Q: The target is a DUF1795 domain-containing protein from Paenibacillus: MKYDDEKIMELLNQVELAQKNNDILAGTVEAEGQEYTFEQRSFFGDQLHIHIPSNFKPMSRDMQRVKYPYEDRPAVILTNARGEVDITLQHVDQPLQDSWVQELTAGMKQMIKNMQPTNVFYDEKIISVHGKTIGYFDFKSPALDQPAYRLQFFLELNGETIIGGFTCPYKSYQQWRDLVLQMIHTIQSGSLKGE

The starting design is an 84-residue minibinder: MKTIKDRVEEVDEERKAGIVPEEAVFAAAMIFEEMRYTMTSREDLERARDRLEKLLERREEYSDKLLELVINLKTIVMLKARMF

Predicted starting complex, target first:
Amino acid sequence: MKYDDEKIMELLNQVELAQKNNDILAGTVEAEGQEYTFEQRSFFGDQLHIHIPSNFKPMSRDMQRVKYPYEDRPAVILTNARGEVDITLQHVDQPLQDSWVQELTAGMKQMIKNMQPTNVFYDEKIISVHGKTIGYFDFKSPALDQPAYRLQFFLELNGETIIGGFTCPYKSYQQWRDLVLQMIHTIQSGSLKGE
Amino acid sequence: MKTIKDRVEEVDEERKAGIVPEEAVFAAAMIFEEMRYTMTSREDLERARDRLEKLLERREEYSDKLLELVINLKTIVMLKARMF
């Protein structure tokens, strides 16, 4: 009798733990006390497909001038409700092919290290995702107001270069890093139908 | 696993064999060394981009290896410059 009650409590605890999903493709996930549903989004004439949180929306032009004051800011800048977590996508008119992605990734990391030596780098990896070669690195950036966690990734699309970016406050990095890596693993290029 | 340094070494062998223009190989190798040690500003990157664009005007004189080296250098320089 007592052991049966303990088994019931153990099963209830296992059900609660199983309800905390960490797989962006299996359902809603949580970061910073907020729920996110990742859904496939398409960009650049429906040629690039990636799962993005459905409630991320284009950053306002005023906020873009503050956070991305660059002359060549990314064409796609998506952010969460508080405007603190950003996903960017940029198509650059520079040739690329899968076999060059490793060199590009390593070269970009080295340039950032040389020009902004206070950054602290974590990973540099080359992965294969749905037949695409994707390179990425991530780092802690000492931003003016607060440190940021940043990830940059690189892949080929139609013979040219795609730069992807992720930024969140560094205090949130442990909650977001795995989700961002899962997001990168959802990337597909070209037509999804008939293939 | 080919690096830019490997590419510089490959085109230097082609230069020794007389296959590619010597001045283009030296210019590309110099830009690579500057990227590793001395490029610290947007202006440095823009100057390097302009030098690489001038090299590409002569692309018909280049082997595939030299052309790939110049393109890869230009891509890195241009991508980094867009982050300023």

What does the site look like?

A: It centres on a helical stretch of the target that presents Trp100, Leu104, Met108, Met111 and Met115 among polar residues such as Glu103, Gln110 and Asn114. Nearby strands add Val92, Phe154, Thr161 and Ile163, and a loop supplies Gln94 and Pro95. All structures and effects on binding here come from computation rather than experiment. Each design is compared with the incumbent, the best one so far.

Q: How does Y37F, in the binder's helix 2, fare?

A: It ranks about the same as the start. Tyr37 only grazes target Asn114, as does phenylalanine, so the hydroxyl seems to add little. Binder Thr75 loses its hydrogen bond to target Gln94 at no evident cost.

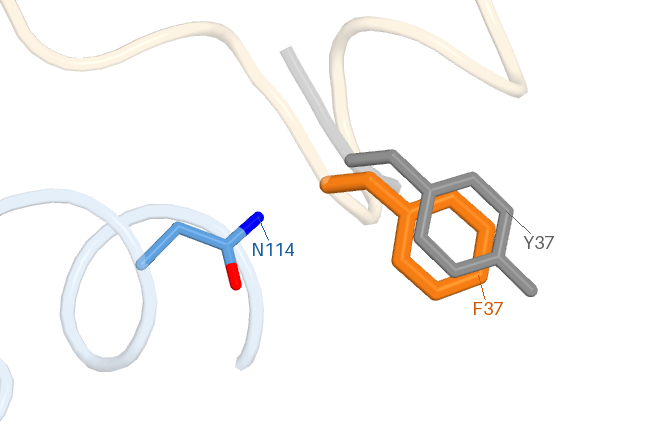
Y37F beside target Asn114, with the old side chain gray, the new one orange and target residues blue. These views use one predicted model apiece and draw its polar contacts as dashes; the description keeps to bonds found in a majority of the models.

Q: What about M78H, in helix 4?

A: It is predicted to be tolerated, with no gain. Histidine rests against target Gln94 as methionine does. Binder Thr75 loses its Gln94 hydrogen bond and its contact with target Leu104, and binder Leu79 loses touch with target Phe154.

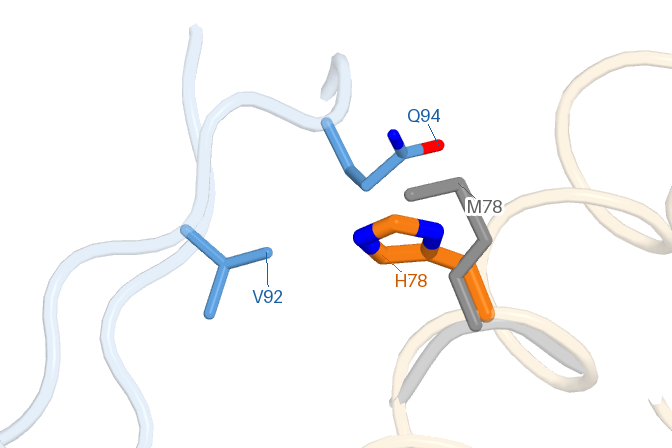
M78H with target Val92 and Gln94.

Q: And L45F, in helix 3?

A: That design ranks worse. Leu45 lies against target Met115, while the phenylalanine variant cannot be placed reliably on the target. A rigid ring may fit poorly there, but no new contacts are available to confirm it.

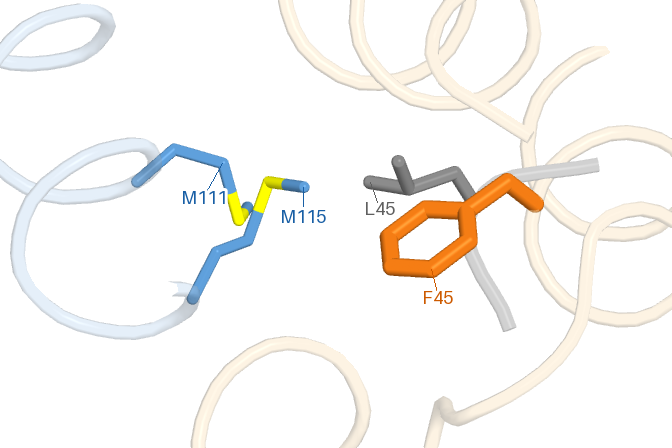
L45F with target Met111 and Met115.

Q: What does L45M do at the same position?

A: It is predicted to be damaging too, and its bound arrangement is uncertain. Methionine is nonpolar and close to leucine in size, which suggests that leucine's branched shape matters beside target Met115.

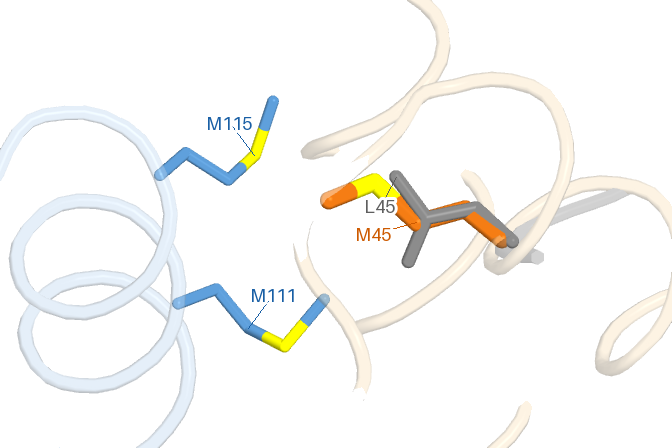
L45M near target Met111 and Met115.

Q: Back in helix 4, how does M78E rank?

A: About level with the start. Glutamate keeps the contact with target Gln94. Binder Thr75 loses the same interactions as with histidine, while binder Met83 reaches target Ile163. Having a polar neighbour may be why position 78 accepts such different side chains.

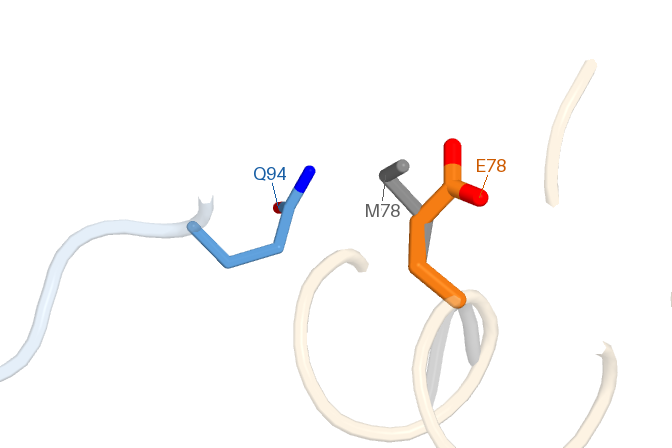
M78E beside target Gln94.

Q: What happens with R7Y, in helix 1?

A: It ranks far worse. Arg7 lies against target Glu103 and forms a salt bridge with it. Neutral tyrosine cannot supply that charge pairing, a plausible cause, although the new complex is too uncertain for its contacts to be trusted.

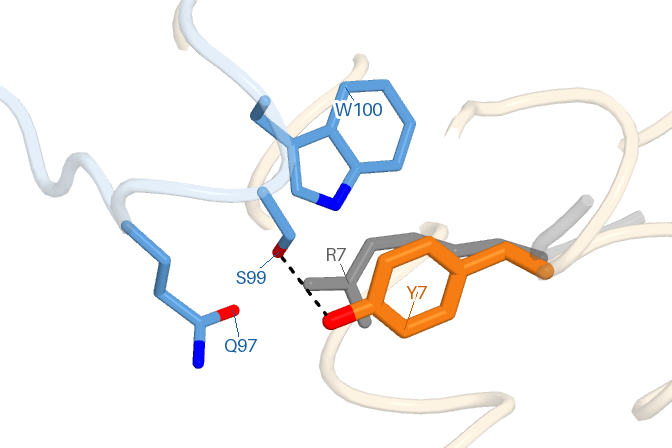
R7Y, with the old binder laid onto the new pose, and target Gln97, Ser99 and Trp100.

Q: How does L45W compare?

A: It is predicted to be severely damaging, again without a dependable binding geometry. All three replacements for Leu45 rank lower and the largest fares worst, so room beside target Met115 is probably limited.

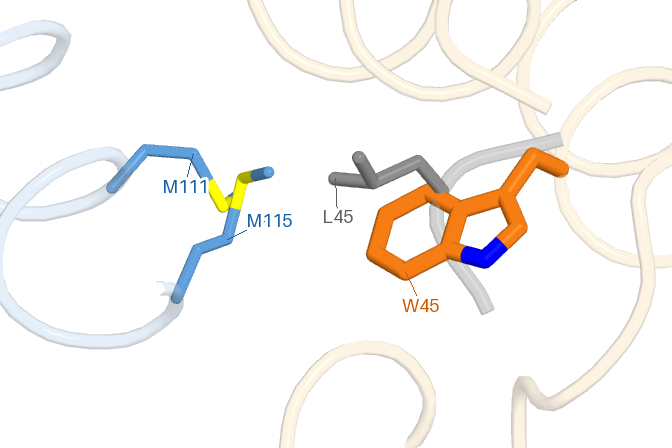
L45W with target Met111 and Met115.

Q: And L79M, in helix 4?

A: It ranks far worse, leaving the start as the incumbent. Leu79 sits in a largely hydrophobic pocket formed by target Val92, Leu104, Met108, Phe154, Thr161 and Ile163. No convincing placement emerges with methionine, whose longer, more flexible chain may fill the pocket less well.

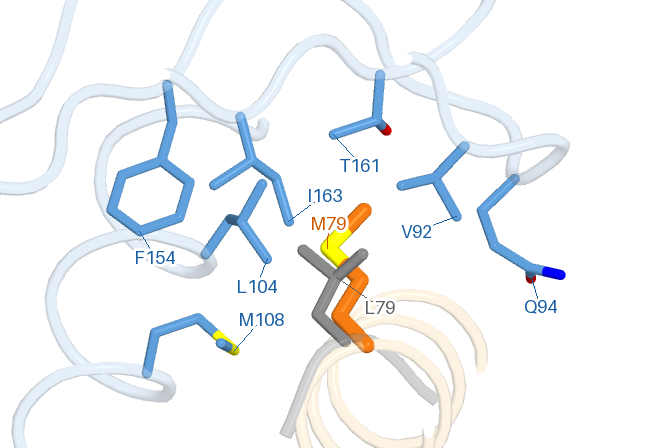
L79M among target Val92, Gln94, Leu104, Met108, Phe154, Thr161 and Ile163.

Q: What comes of N72L, in the same helix?

A: It ranks far better and becomes the incumbent. Both side chains touch target Trp100 and Glu103, but leucine probably suits the tryptophan ring better than a polar amide does, and it favors a helix more. Binder Thr75 also trades its hydrogen bond with target Gln94 for one to the Pro95 backbone and leaves Leu104, while binder Leu79 gains contact with Gln94.

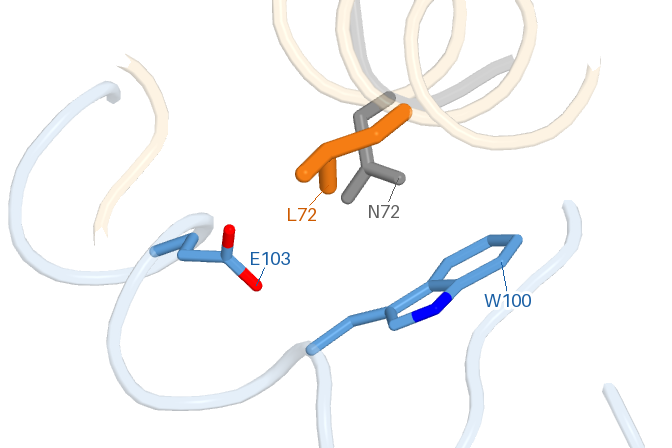
N72L with target Trp100 and Glu103.

Q: On that background, what does K74S do in helix 4?

A: The design ranks worse, so Lys74 stays. In the incumbent, lysine only brushes target Gln94, and serine does likewise, which does not explain the drop. The cause may be indirect, since binder Leu72 loses its contact with target Trp100.

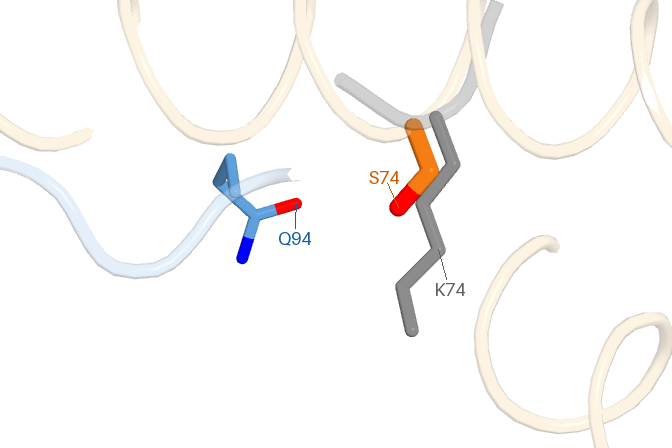
K74S beside target Gln94.

Q: How about R36Q, in helix 2?

A: This mutation is predicted to be advantageous and joins N72L in the incumbent. Arg36 has a backbone hydrogen bond with target Gln110, whereas Gln36 has them with both Gln110 and Asn114. Because these involve the backbone, the smaller, neutral side chain may help by letting this segment settle against the target helix.

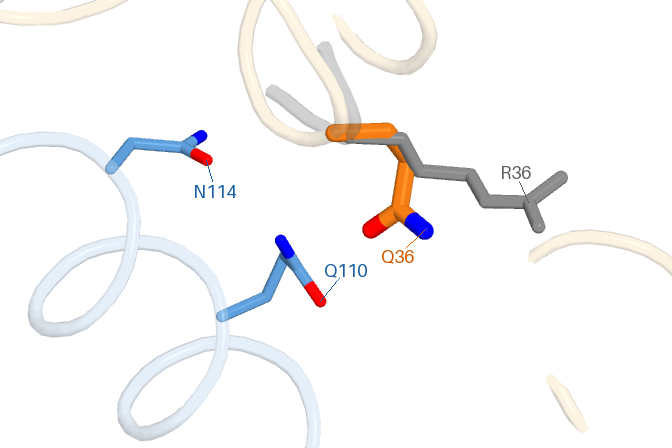
R36Q with target Gln110 and Asn114.

Q: What is the effect of F84L, at the binder's C-terminus?

A: The ranking is essentially unchanged, and Phe84 is kept. In the incumbent it makes only glancing contact with target Tyr70, while leucine lies against target Met115. A terminal residue may be too mobile for that exchange to matter.

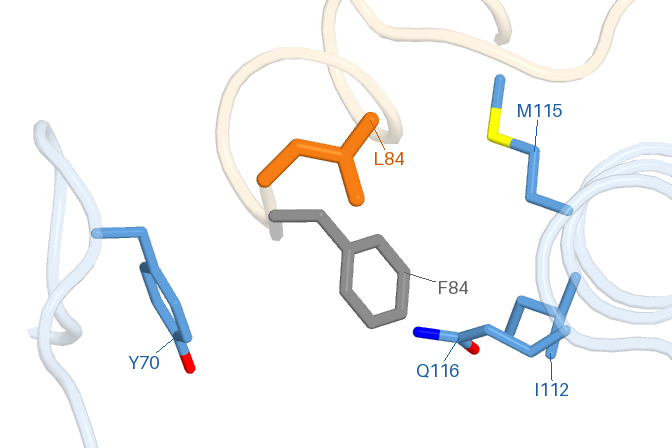
F84L with target Tyr70, Ile112, Met115 and Gln116.

Q: And K80A, in helix 4?

A: It ranks better and is carried forward with R36Q/N72L. Lys80 lies among target Met108, Met111, Ile112 and Met115, and alanine touches only Met108 and Met111. Removing a charge from these nonpolar surroundings probably outweighs the lost packing. Elsewhere, binder Arg82 gains a hydrogen bond to target Gln90, and binder Gln36 loses its backbone bond with target Asn114.

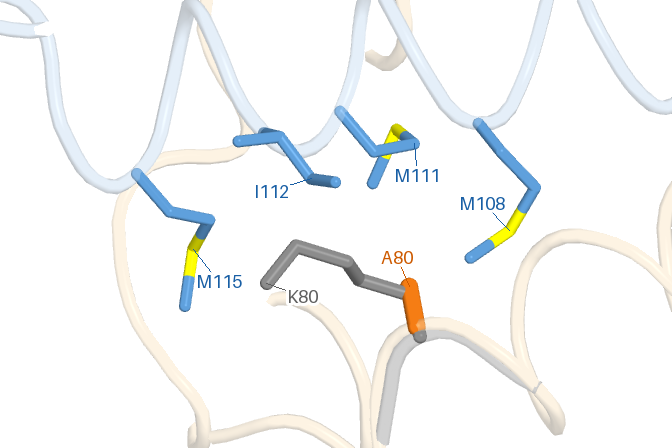
K80A among target Met108, Met111, Ile112 and Met115.

Q: Where does L72F rank?

A: Far below the incumbent, so Leu72 remains. Phenylalanine still touches target Trp100 and Glu103 and adds Leu104, and binder Ile4 gains a backbone hydrogen bond with Glu103. However, binder Ile76 loses Leu104, and binder Gln36 loses its backbone bond with target Gln110. The ring may crowd its neighbours and shift the binder, so size seems to matter here as well as hydrophobicity.

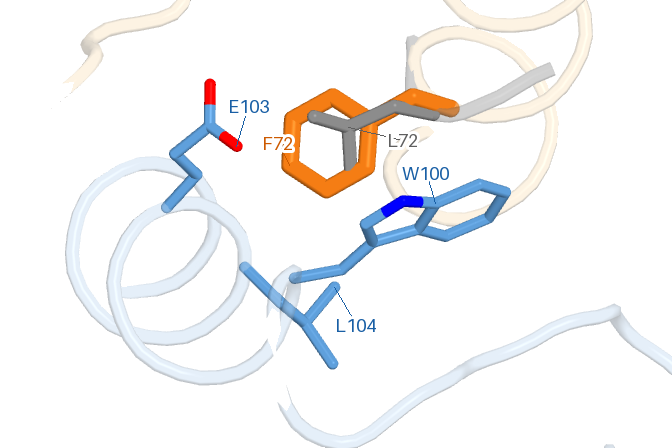
L72F with target Trp100, Glu103 and Leu104.

Q: What does R82K do, near the end of helix 4?

A: It is predicted to be tolerated, without displacing the incumbent. Arg82 touches target Asp72 and Val92 and hydrogen bonds to Gln90. Lysine retains only the Val92 contact, which suggests that the polar interactions contribute little.

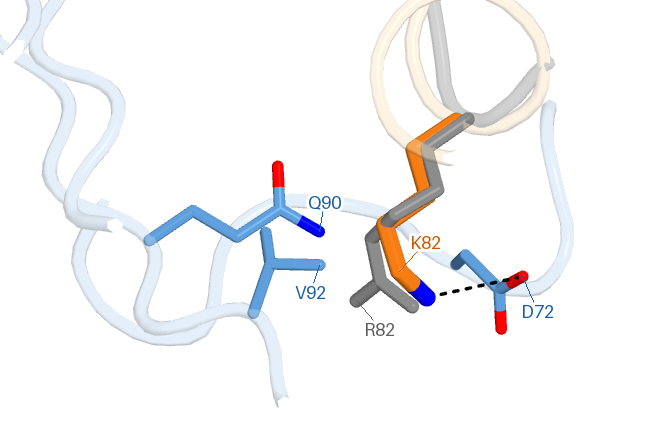
R82K with target Asp72, Gln90 and Val92.

Q: And R82I?

A: It also ranks about the same, and Arg82 stays. Isoleucine likewise touches only target Val92, and it removes the charge altogether. Some hydrocarbon against that valine, which all three side chains offer, may be enough.

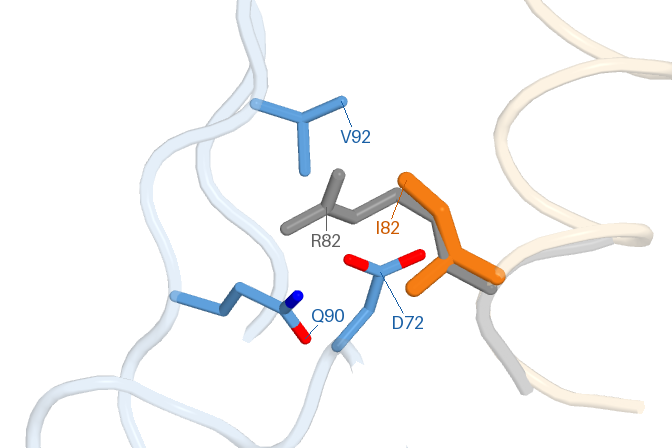
R82I near target Asp72, Gln90 and Val92.

Q: Which design ranks best overall?

A: The one carrying R36Q/N72L/K80A, which ranks far better than the start and has a confidently predicted interface. Its sequence is: MKTIKDRVEEVDEERKAGIVPEEAVFAAAMIFEEMQYTMTSREDLERARDRLEKLLERREEYSDKLLELVILLKTIVMLAARMF

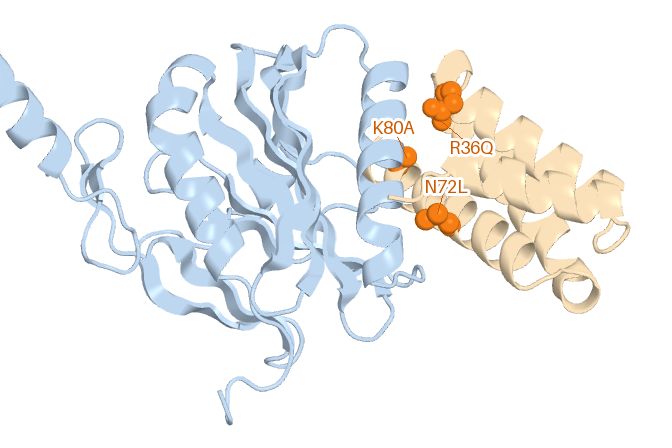
The whole final complex, with the target pale blue, the binder pale orange and the side chains of R36Q/N72L/K80A as orange spheres.

Q: What does this target want from a binder?

A: The predictions favor a helix that lays well-sized nonpolar side chains along its hydrophobic surface. On binder helix 4, that means leucine at 79 in the pocket between the target's helix and strands, leucine at 72 against target Trp100, and a small, uncharged alanine at 80 beside target Met108 and Met111. Binder Ile71, Thr75 and Ile76 extend this face, though no mutation tests them.

Around that core, they favor binder Arg7 paired with target Glu103, binder Leu45 beside the target's methionines, and glutamine over arginine at binder position 36. Lysine is preferred to serine at 74, perhaps indirectly. Binder positions 37, 78, 82 and 84 accept the substitutions tried.

The predictions argue against aromatic bulk at 45 or 72, methionine in place of leucine at 45 or 79, a polar amide at 72, lysine's charge at 80, and giving up the salt bridge at 7. Matching the shape and polarity of each spot appears to count for more than touching additional target residues.